A nanobody against a HicB-like antitoxin, one mutation at a time

The surface this nanobody covers is made of beta strands, a neighboring loop and one side of a helix, with hydrophobic side chains scattered among polar ones. It belongs to a HicB-like antitoxin domain-containing protein from Lactobacillaceae.

The target sequence: MSKTKIVVYPAVFIQDIETQTFTIIFPDIPSAISQADTLGDALVNAEEVLGLMLYDEAALPTPSSAEKVQQAYPHDRVQLVAVDLIKAAKTVTKPLVKKNTTIPADLAREASERGINFSAVLTQALKRELEKA

The starting nanobody, 122 residues long: QVQLQESGGGLVQPGGSLRLSCAASGFTLSNYVMSWVRQAPGEGREWVSYIFSSPDFEYYARSVKGRFTIARDNVKNTLYLLMDSLKSDDTAVYYCARGDFRGGIMLFGGHWGQGTQVTVSS

Predicted starting complex, target first:
């Protein structure tokens, strides 16, 4: 059974004019700071740091409204960022282990051509096997 | 080699003011994100303020915004926290910390000063 716990906080994306890098802060979560060279990576890193800082917090800060945050940072991009705290907790507390395995070459080629993520498929297959009594 | 030394704490009445200093050695302060962090007895650490070198801006926790000012003197390689309108809730040990990015995430775990005690008593 899959559970989720989605939380949403406003983030401020501050772009340095000279370097074009983004610094991302969360006014409600001062410890959550990230940086990236592109907007796309900035969005990914913002979700990651939000999850990292909140996944084990017993009391979550109350989110500010994006409108009030925009008023405090009138020249910066303000955007809501969401994270699933249950998913974030699993990522932090369940490290990945590298396993070597061998599969038929024609299967490997076809899977690669279709862009199939081998680790994801193996993980799901193992979960199904472990659920068998 | 990297050292941070806080000073300027003390006992002050509510409504009073203090200026904390953090002398940095072994690195150029302006090349890093610098922060003030405080810890009250029996409490977790609270991030008070940051000063960024790129972009050049300052950030304050909601609990201190409008009352505290972070500043740096690059010639003296010194970080400051100017605290006005102090409240009993500001009583804590104040630490200066250097931020380091790892994988695009800011971490403050590597370099801290010894702390300076601020006590606001009514």
């Amino acid at each position: 059974m899959s559970k989720t716990k989605i939380v949403v906080y406003p983030a401020v994306f501050i772009q340095d004019i000279e370097t074009q890098t983004f610094t991302i802060i969360f006014p409600d979560i001062p410890s959550a700071i990230s940086q990236a060279d592109t907007l796309g990576d900035a969005l990914v890193n913002a979700e990651e740091v939000l999850g990292l800082m909140l996944y084990d917090e017993a009391a979550l800060p109350t989110p500010s409204s994006a409108e009030k945050v925009q008023q405090a940072y009138p020249h910066d991009r303000v955007q809501l960022v969401a994270v699933d705290l249950i998913k974030a907790a699993k990522t932090v507390t369940k490290p990945l282990v590298k396993k070597n395995t061998t599969i038929p070459a024609d299967l490997a080629r076809e899977a690669s051509e279709r862009g199939i993520n081998f680790s994801a498929v193996l993980t799901q297959a193992l979960k199904r096997e472990l659920e068998k009594a | 080699q990297v050292q941070l030394q806080e000073s300027g704490g003390g006992l002050v009445q509510p409504g009073g003011s203090l200026r904390l200093s953090c002398a940095a050695s072994g690195f150029t302060l302006s090349n890093y994100v610098m922060s003030w962090v405080r810890q009250a007895p029996g409490e977790g650490r609270e991030w008070v303020s940051y000063i960024f070198s790129s972009p050049d801006f300052e950030y304050y926790a909601r609990s201190v915004k409008g009352r505290f000012t972070i500043a740096r003197d690059n010639v003296k390689n010194t970080l400051y926290l100017l605290m006005d309108s102090l409240k009993s809730d500001d009583t804590a040990v104040y630490y200066c910390a250097r931020g380091d990015f790892r994988g695009g995430i800011m971490l403050f775990g590597g370099h801290w000063g010894q702390g300076t005690q601020v006590t606001v008593s009514s």

Numbering runs sequentially along each chain and follows no antibody scheme. The target's strands contribute I14, D16, T23, I25 and the stretch from I33 to Q35. Its loop supplies P27, P30 and S31, and its helix presents V49 and nearby residues. The binder meets this surface with two loops, CDR2 and CDR3, and with framework residue W47.

Each round makes one mutation in the template, meaning the best design so far. Every structure and effect described here is computed, and none has been measured.

Round 1 is P55I, in CDR2, where the proline rests against target D16 and T23. Relative to the template, predicted binding is about unchanged. The isoleucine touches target I14 and T23, while binder S54 loses its hydrogen bond to target D16. The gain and the loss may cancel, and the template stays as it is.

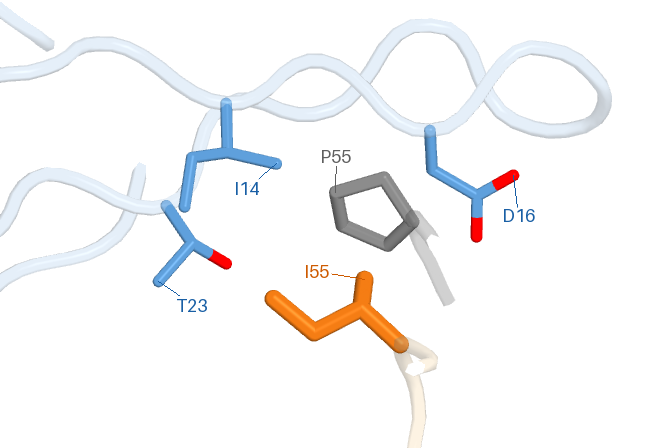
P55I beside target I14, D16 and T23, with the old side chain in gray, the new one in orange and target residues in blue. Here and below, any dashes link polar atoms that lie close in one sampled model; the description keeps to bonds found in a majority of the models.

Round 2 is I105N, in CDR3, where the isoleucine lies against V49 on the target's helix. This variant has lower predicted affinity than the template. It cannot be placed reliably, so there are no new contacts to read, but a polar amide is plausibly a poor partner for valine.

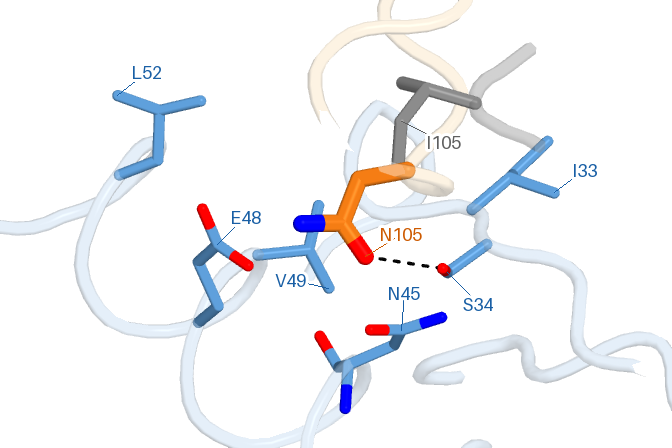
I105N with target I33, S34, N45, E48, V49 and L52.

Round 3, F57H, changes a CDR2 ring that sits on target I14 and I25. If this mutation is applied, binding is expected to drop sharply. No dependable bound arrangement emerges. Histidine is also aromatic, but it is smaller and more polar, which probably suits the two isoleucines poorly.

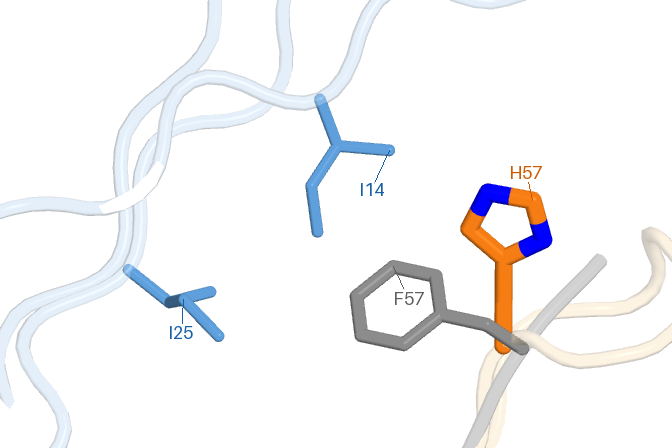
F57H laid onto the template's pose, with target I14 and I25.

Round 4 is F52I, at a CDR2 phenylalanine that contacts target T23 and I33. With this change, the modelled interaction strengthens, and the variant becomes the template. The isoleucine only grazes target T23, while binder Y50 gains contact with target I25 and loses its hydrogen bond to the backbone of target P30. These contacts offer no clear explanation, though a smaller side chain may let its neighbors settle more comfortably.

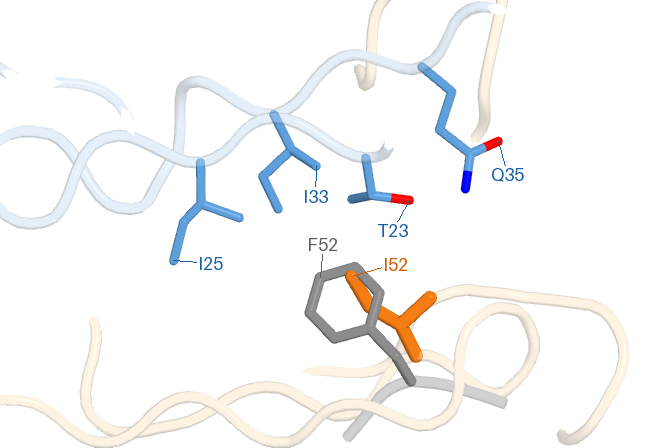
F52I among target T23, I25, I33 and Q35.

Round 5 is Y59L. This CDR2 tyrosine leans on target P30 and forms a hydrogen bond with the backbone of target P27. The prediction is for looser binding than the template's. Leucine touches target I25 instead, binder I52 settles against target T23, and binder R62 forms a salt bridge with target D28. Those additions apparently do not make up for the tyrosine's hold on the target loop.

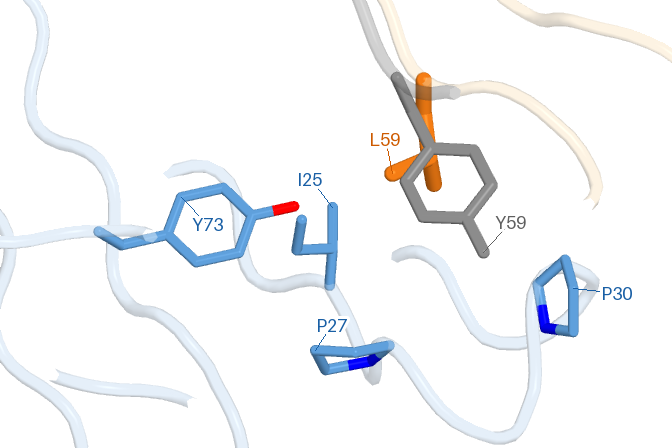
Y59L near target I25, P27, P30 and Y73.

Round 6 is I105Y. In the current template, the isoleucine contacts target N45, E48 and V49. Following the mutation, the nanobody is predicted to bind less tightly. Tyrosine keeps target V49 but trades the other partners for S34 and L52. Taken with the asparagine result, this suggests that the helix prefers a compact hydrophobic side chain here.

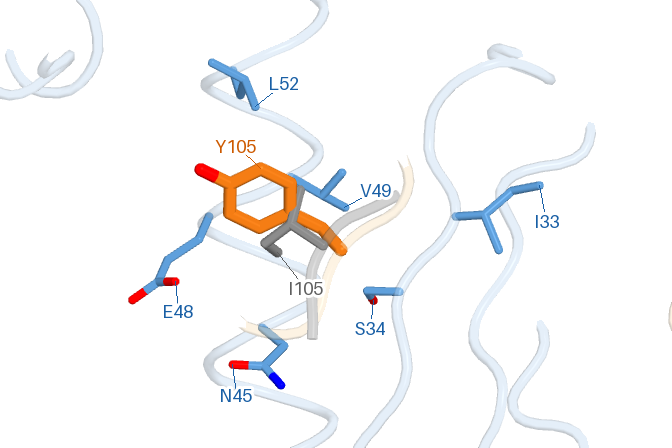
I105Y with target I33, S34, N45, E48, V49 and L52.

Round 7 is M106Q, in CDR3. The methionine lies against target I33, and the two residues also share a hydrogen bond between their backbones. Relative to the template, predicted binding deteriorates badly, and the binder's position becomes uncertain. Glutamine has a similar length and could make the same backbone bond, so the likely problem is a polar tip beside a hydrophobic residue.

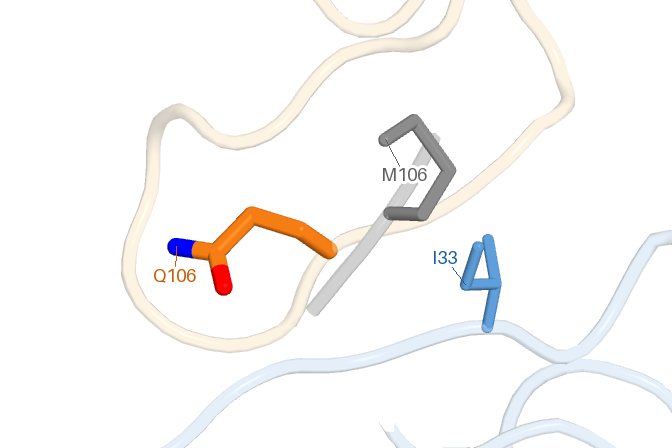
M106Q next to target I33.

Round 8 is F57P, at the phenylalanine that now touches target I14, I25 and Y73. The variant's computed affinity is far below the template's, and it yields no trustworthy model of the complex. Proline lacks the ring's reach and may also distort CDR2. As with histidine, the simplest reading is that this patch needs a broad nonpolar face.

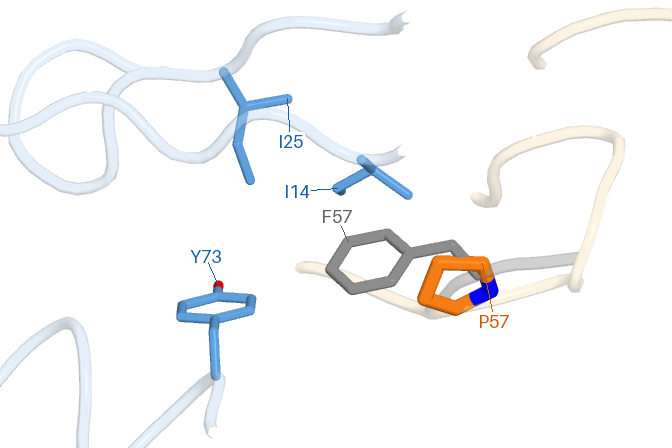
F57P with target I14, I25 and Y73.

Round 9 applies P55I to the template carrying F52I, in which the proline contacts target I14, D16 and T23. If the swap is made here, predicted binding goes up, and the template becomes F52I/P55I. Isoleucine touches the same target residues, so the gain may come from a closer fit or a less constrained backbone. The same mutation is about neutral in round 1, which suggests that its value depends on what occupies binder position 52.

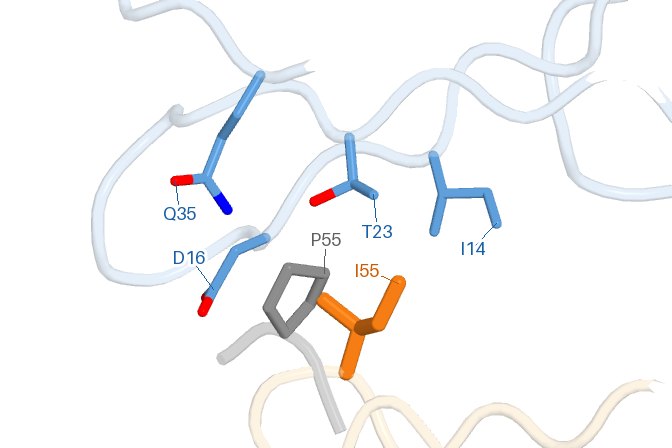
P55I with target I14, D16, T23 and Q35.

Round 10, I55F, replaces that isoleucine where it meets target I14, D16 and T23. With phenylalanine in place, the interaction is expected to weaken. The ring has the same partners, so the contacts alone do not explain the drop. A larger, flatter side chain may fit the space less well than a branched one.

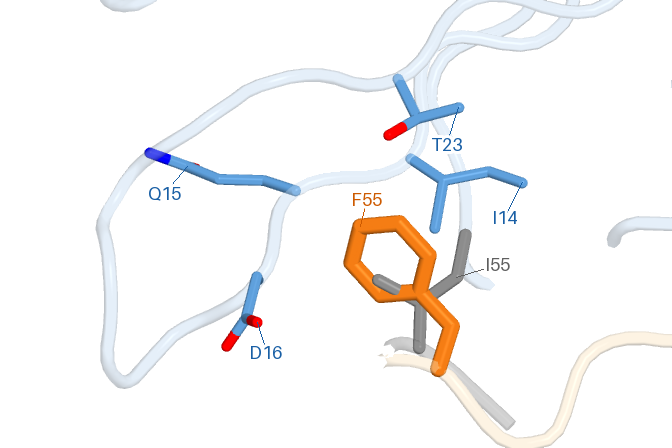
I55F beside target I14, Q15, D16 and T23.

Round 11 is S53P, at a CDR2 serine that makes no consistent contact with the target. In the prediction, the variant is practically indistinguishable from the template, and it is not carried forward. Proline does not engage the target either. The loop seems to tolerate the added rigidity without profiting from it.

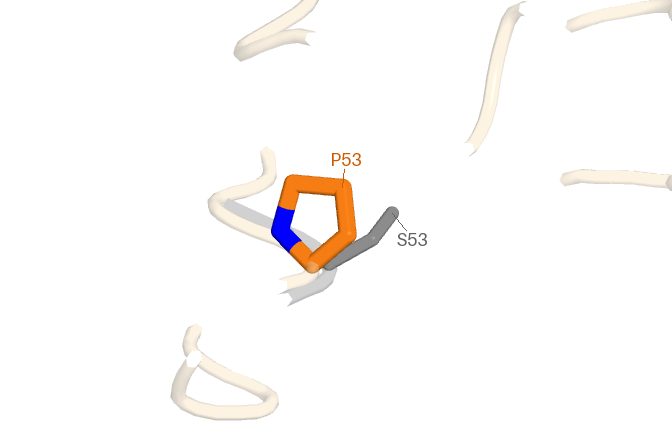
S53P with the earlier binder laid onto the new pose, and no target residue near enough to draw.

Round 12 is F101L, in CDR3, where the phenylalanine spans target I33, S34 and Q35. Following this mutation, the nanobody is predicted to bind more tightly, and the template becomes F52I/P55I/F101L. Leucine touches only target Q35. Having fewer partners does not itself explain a gain, but the smaller side chain may let CDR3 lie more easily along the target strand.

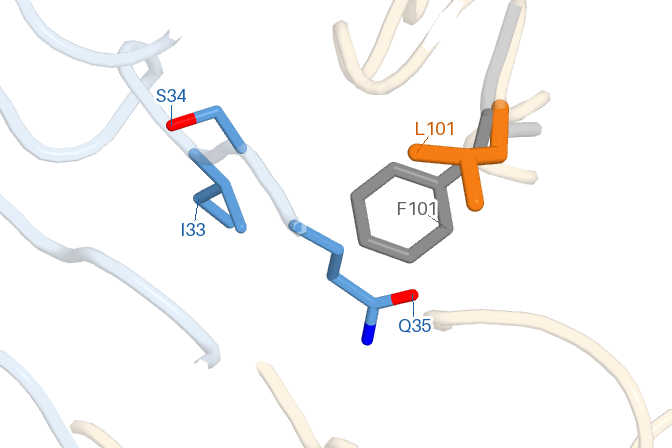
F101L alongside target I33, S34 and Q35.

Round 13 is G104A. The backbone of this CDR3 glycine forms a hydrogen bond with the backbone of target Q35. Compared with the template, modelled binding deteriorates. The bond survives and binder R62 gains a hydrogen bond to target S64, but binder I105 loses touch with target N45. Even a methyl group may be enough to nudge the loop off its preferred path.

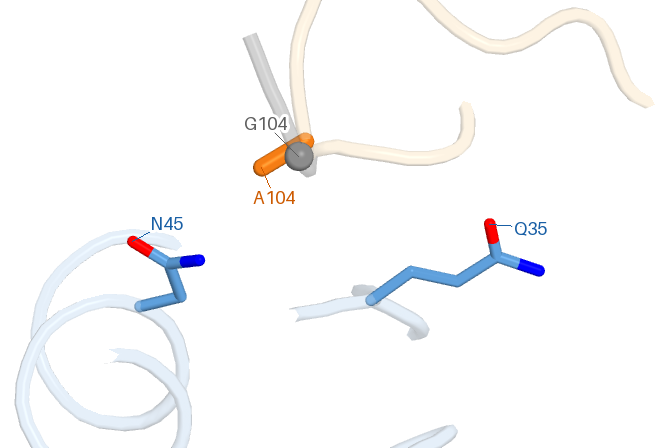
G104A with target Q35 and N45.

Round 14 is Y59K, at the tyrosine whose steady partner in this template is target P30. Predicted affinity for this variant is far lower, and its placement on the target is unreliable. Aromatic rings often stack well on proline. Neither lysine nor the earlier leucine offers such a ring, and lysine adds a charge that may be costly to bury.

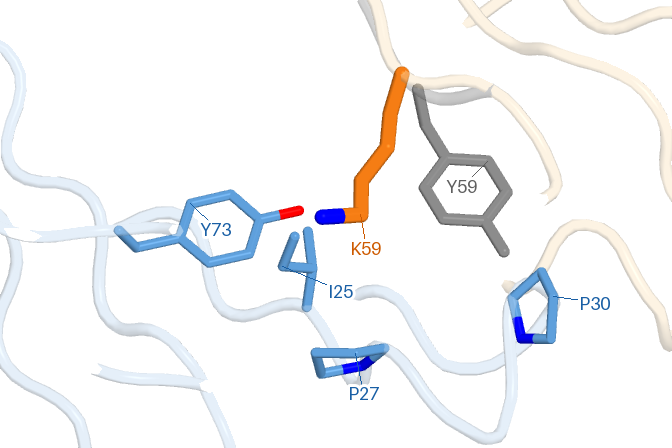
Y59K laid onto the template's pose, with target I25, P27, P30 and Y73.

Round 15 is I55Y, again at the isoleucine that contacts target I14, D16 and T23. If tyrosine takes its place, computed binding goes down. The new residue keeps target I14 and D16 but loses T23. Binder I52 picks up that threonine, and binder S54 regains its hydrogen bond to target D16, without rescuing the result. Both aromatic replacements trail isoleucine, which points to size and shape as the likely issue.

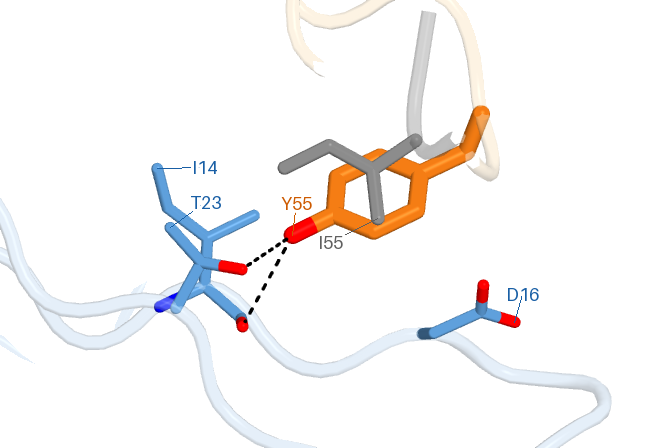
I55Y near target I14, D16 and T23.

Round 16 is G104Y, at the glycine whose backbone pairs with target Q35. When this mutation is applied, the predicted interaction weakens greatly. Tyrosine keeps the backbone bond and also rests against target Q35, but the binder shifts position and its I105 again loses target N45. With alanine costly and tyrosine much more so, this position appears to have little room for a side chain.

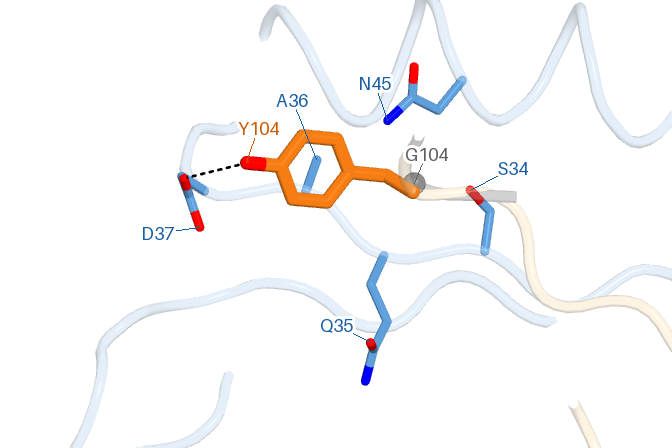
G104Y with target S34, Q35, A36, D37 and N45.

The best design of the series is F52I/P55I/F101L. Its predicted binding is far better than that of the starting nanobody, although confidence in the modelled interface is only moderate.

Its sequence: QVQLQESGGGLVQPGGSLRLSCAASGFTLSNYVMSWVRQAPGEGREWVSYIISSIDFEYYARSVKGRFTIARDNVKNTLYLLMDSLKSDDTAVYYCARGDLRGGIMLFGGHWGQGTQVTVSS

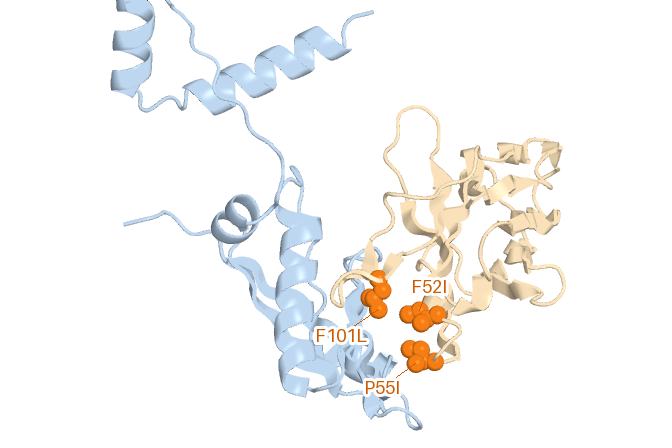
The whole final complex, with the target in pale blue, the binder in pale orange and the side chains of F52I/P55I/F101L as orange spheres.

Against this target, the predictions favor hydrophobic coverage combined with backbone pairing along a strand. In CDR3, binder G104 and M106 form backbone hydrogen bonds with target Q35 and I33, respectively. Position 104 does best as glycine, 106 as a nonpolar residue like methionine, and 105 as a compact isoleucine facing the target's helix. In CDR2, the favored residues are phenylalanine at 57, over target I14, I25 and Y73, and tyrosine at 59, against target P30. Binder W47, Y50 and F108 complete the interface around target P30, S31 and I33, though no round tests them.

Elsewhere on the binder, the predictions prefer medium-sized aliphatic side chains: isoleucine at 52, isoleucine at 55 once that change is in place, and leucine at 101. They argue against aromatic bulk at those positions and at 105, polar or charged replacements at 57, 59, 105 and 106, loss of the aromatic ring at 57 or 59, and adding a side chain at 104.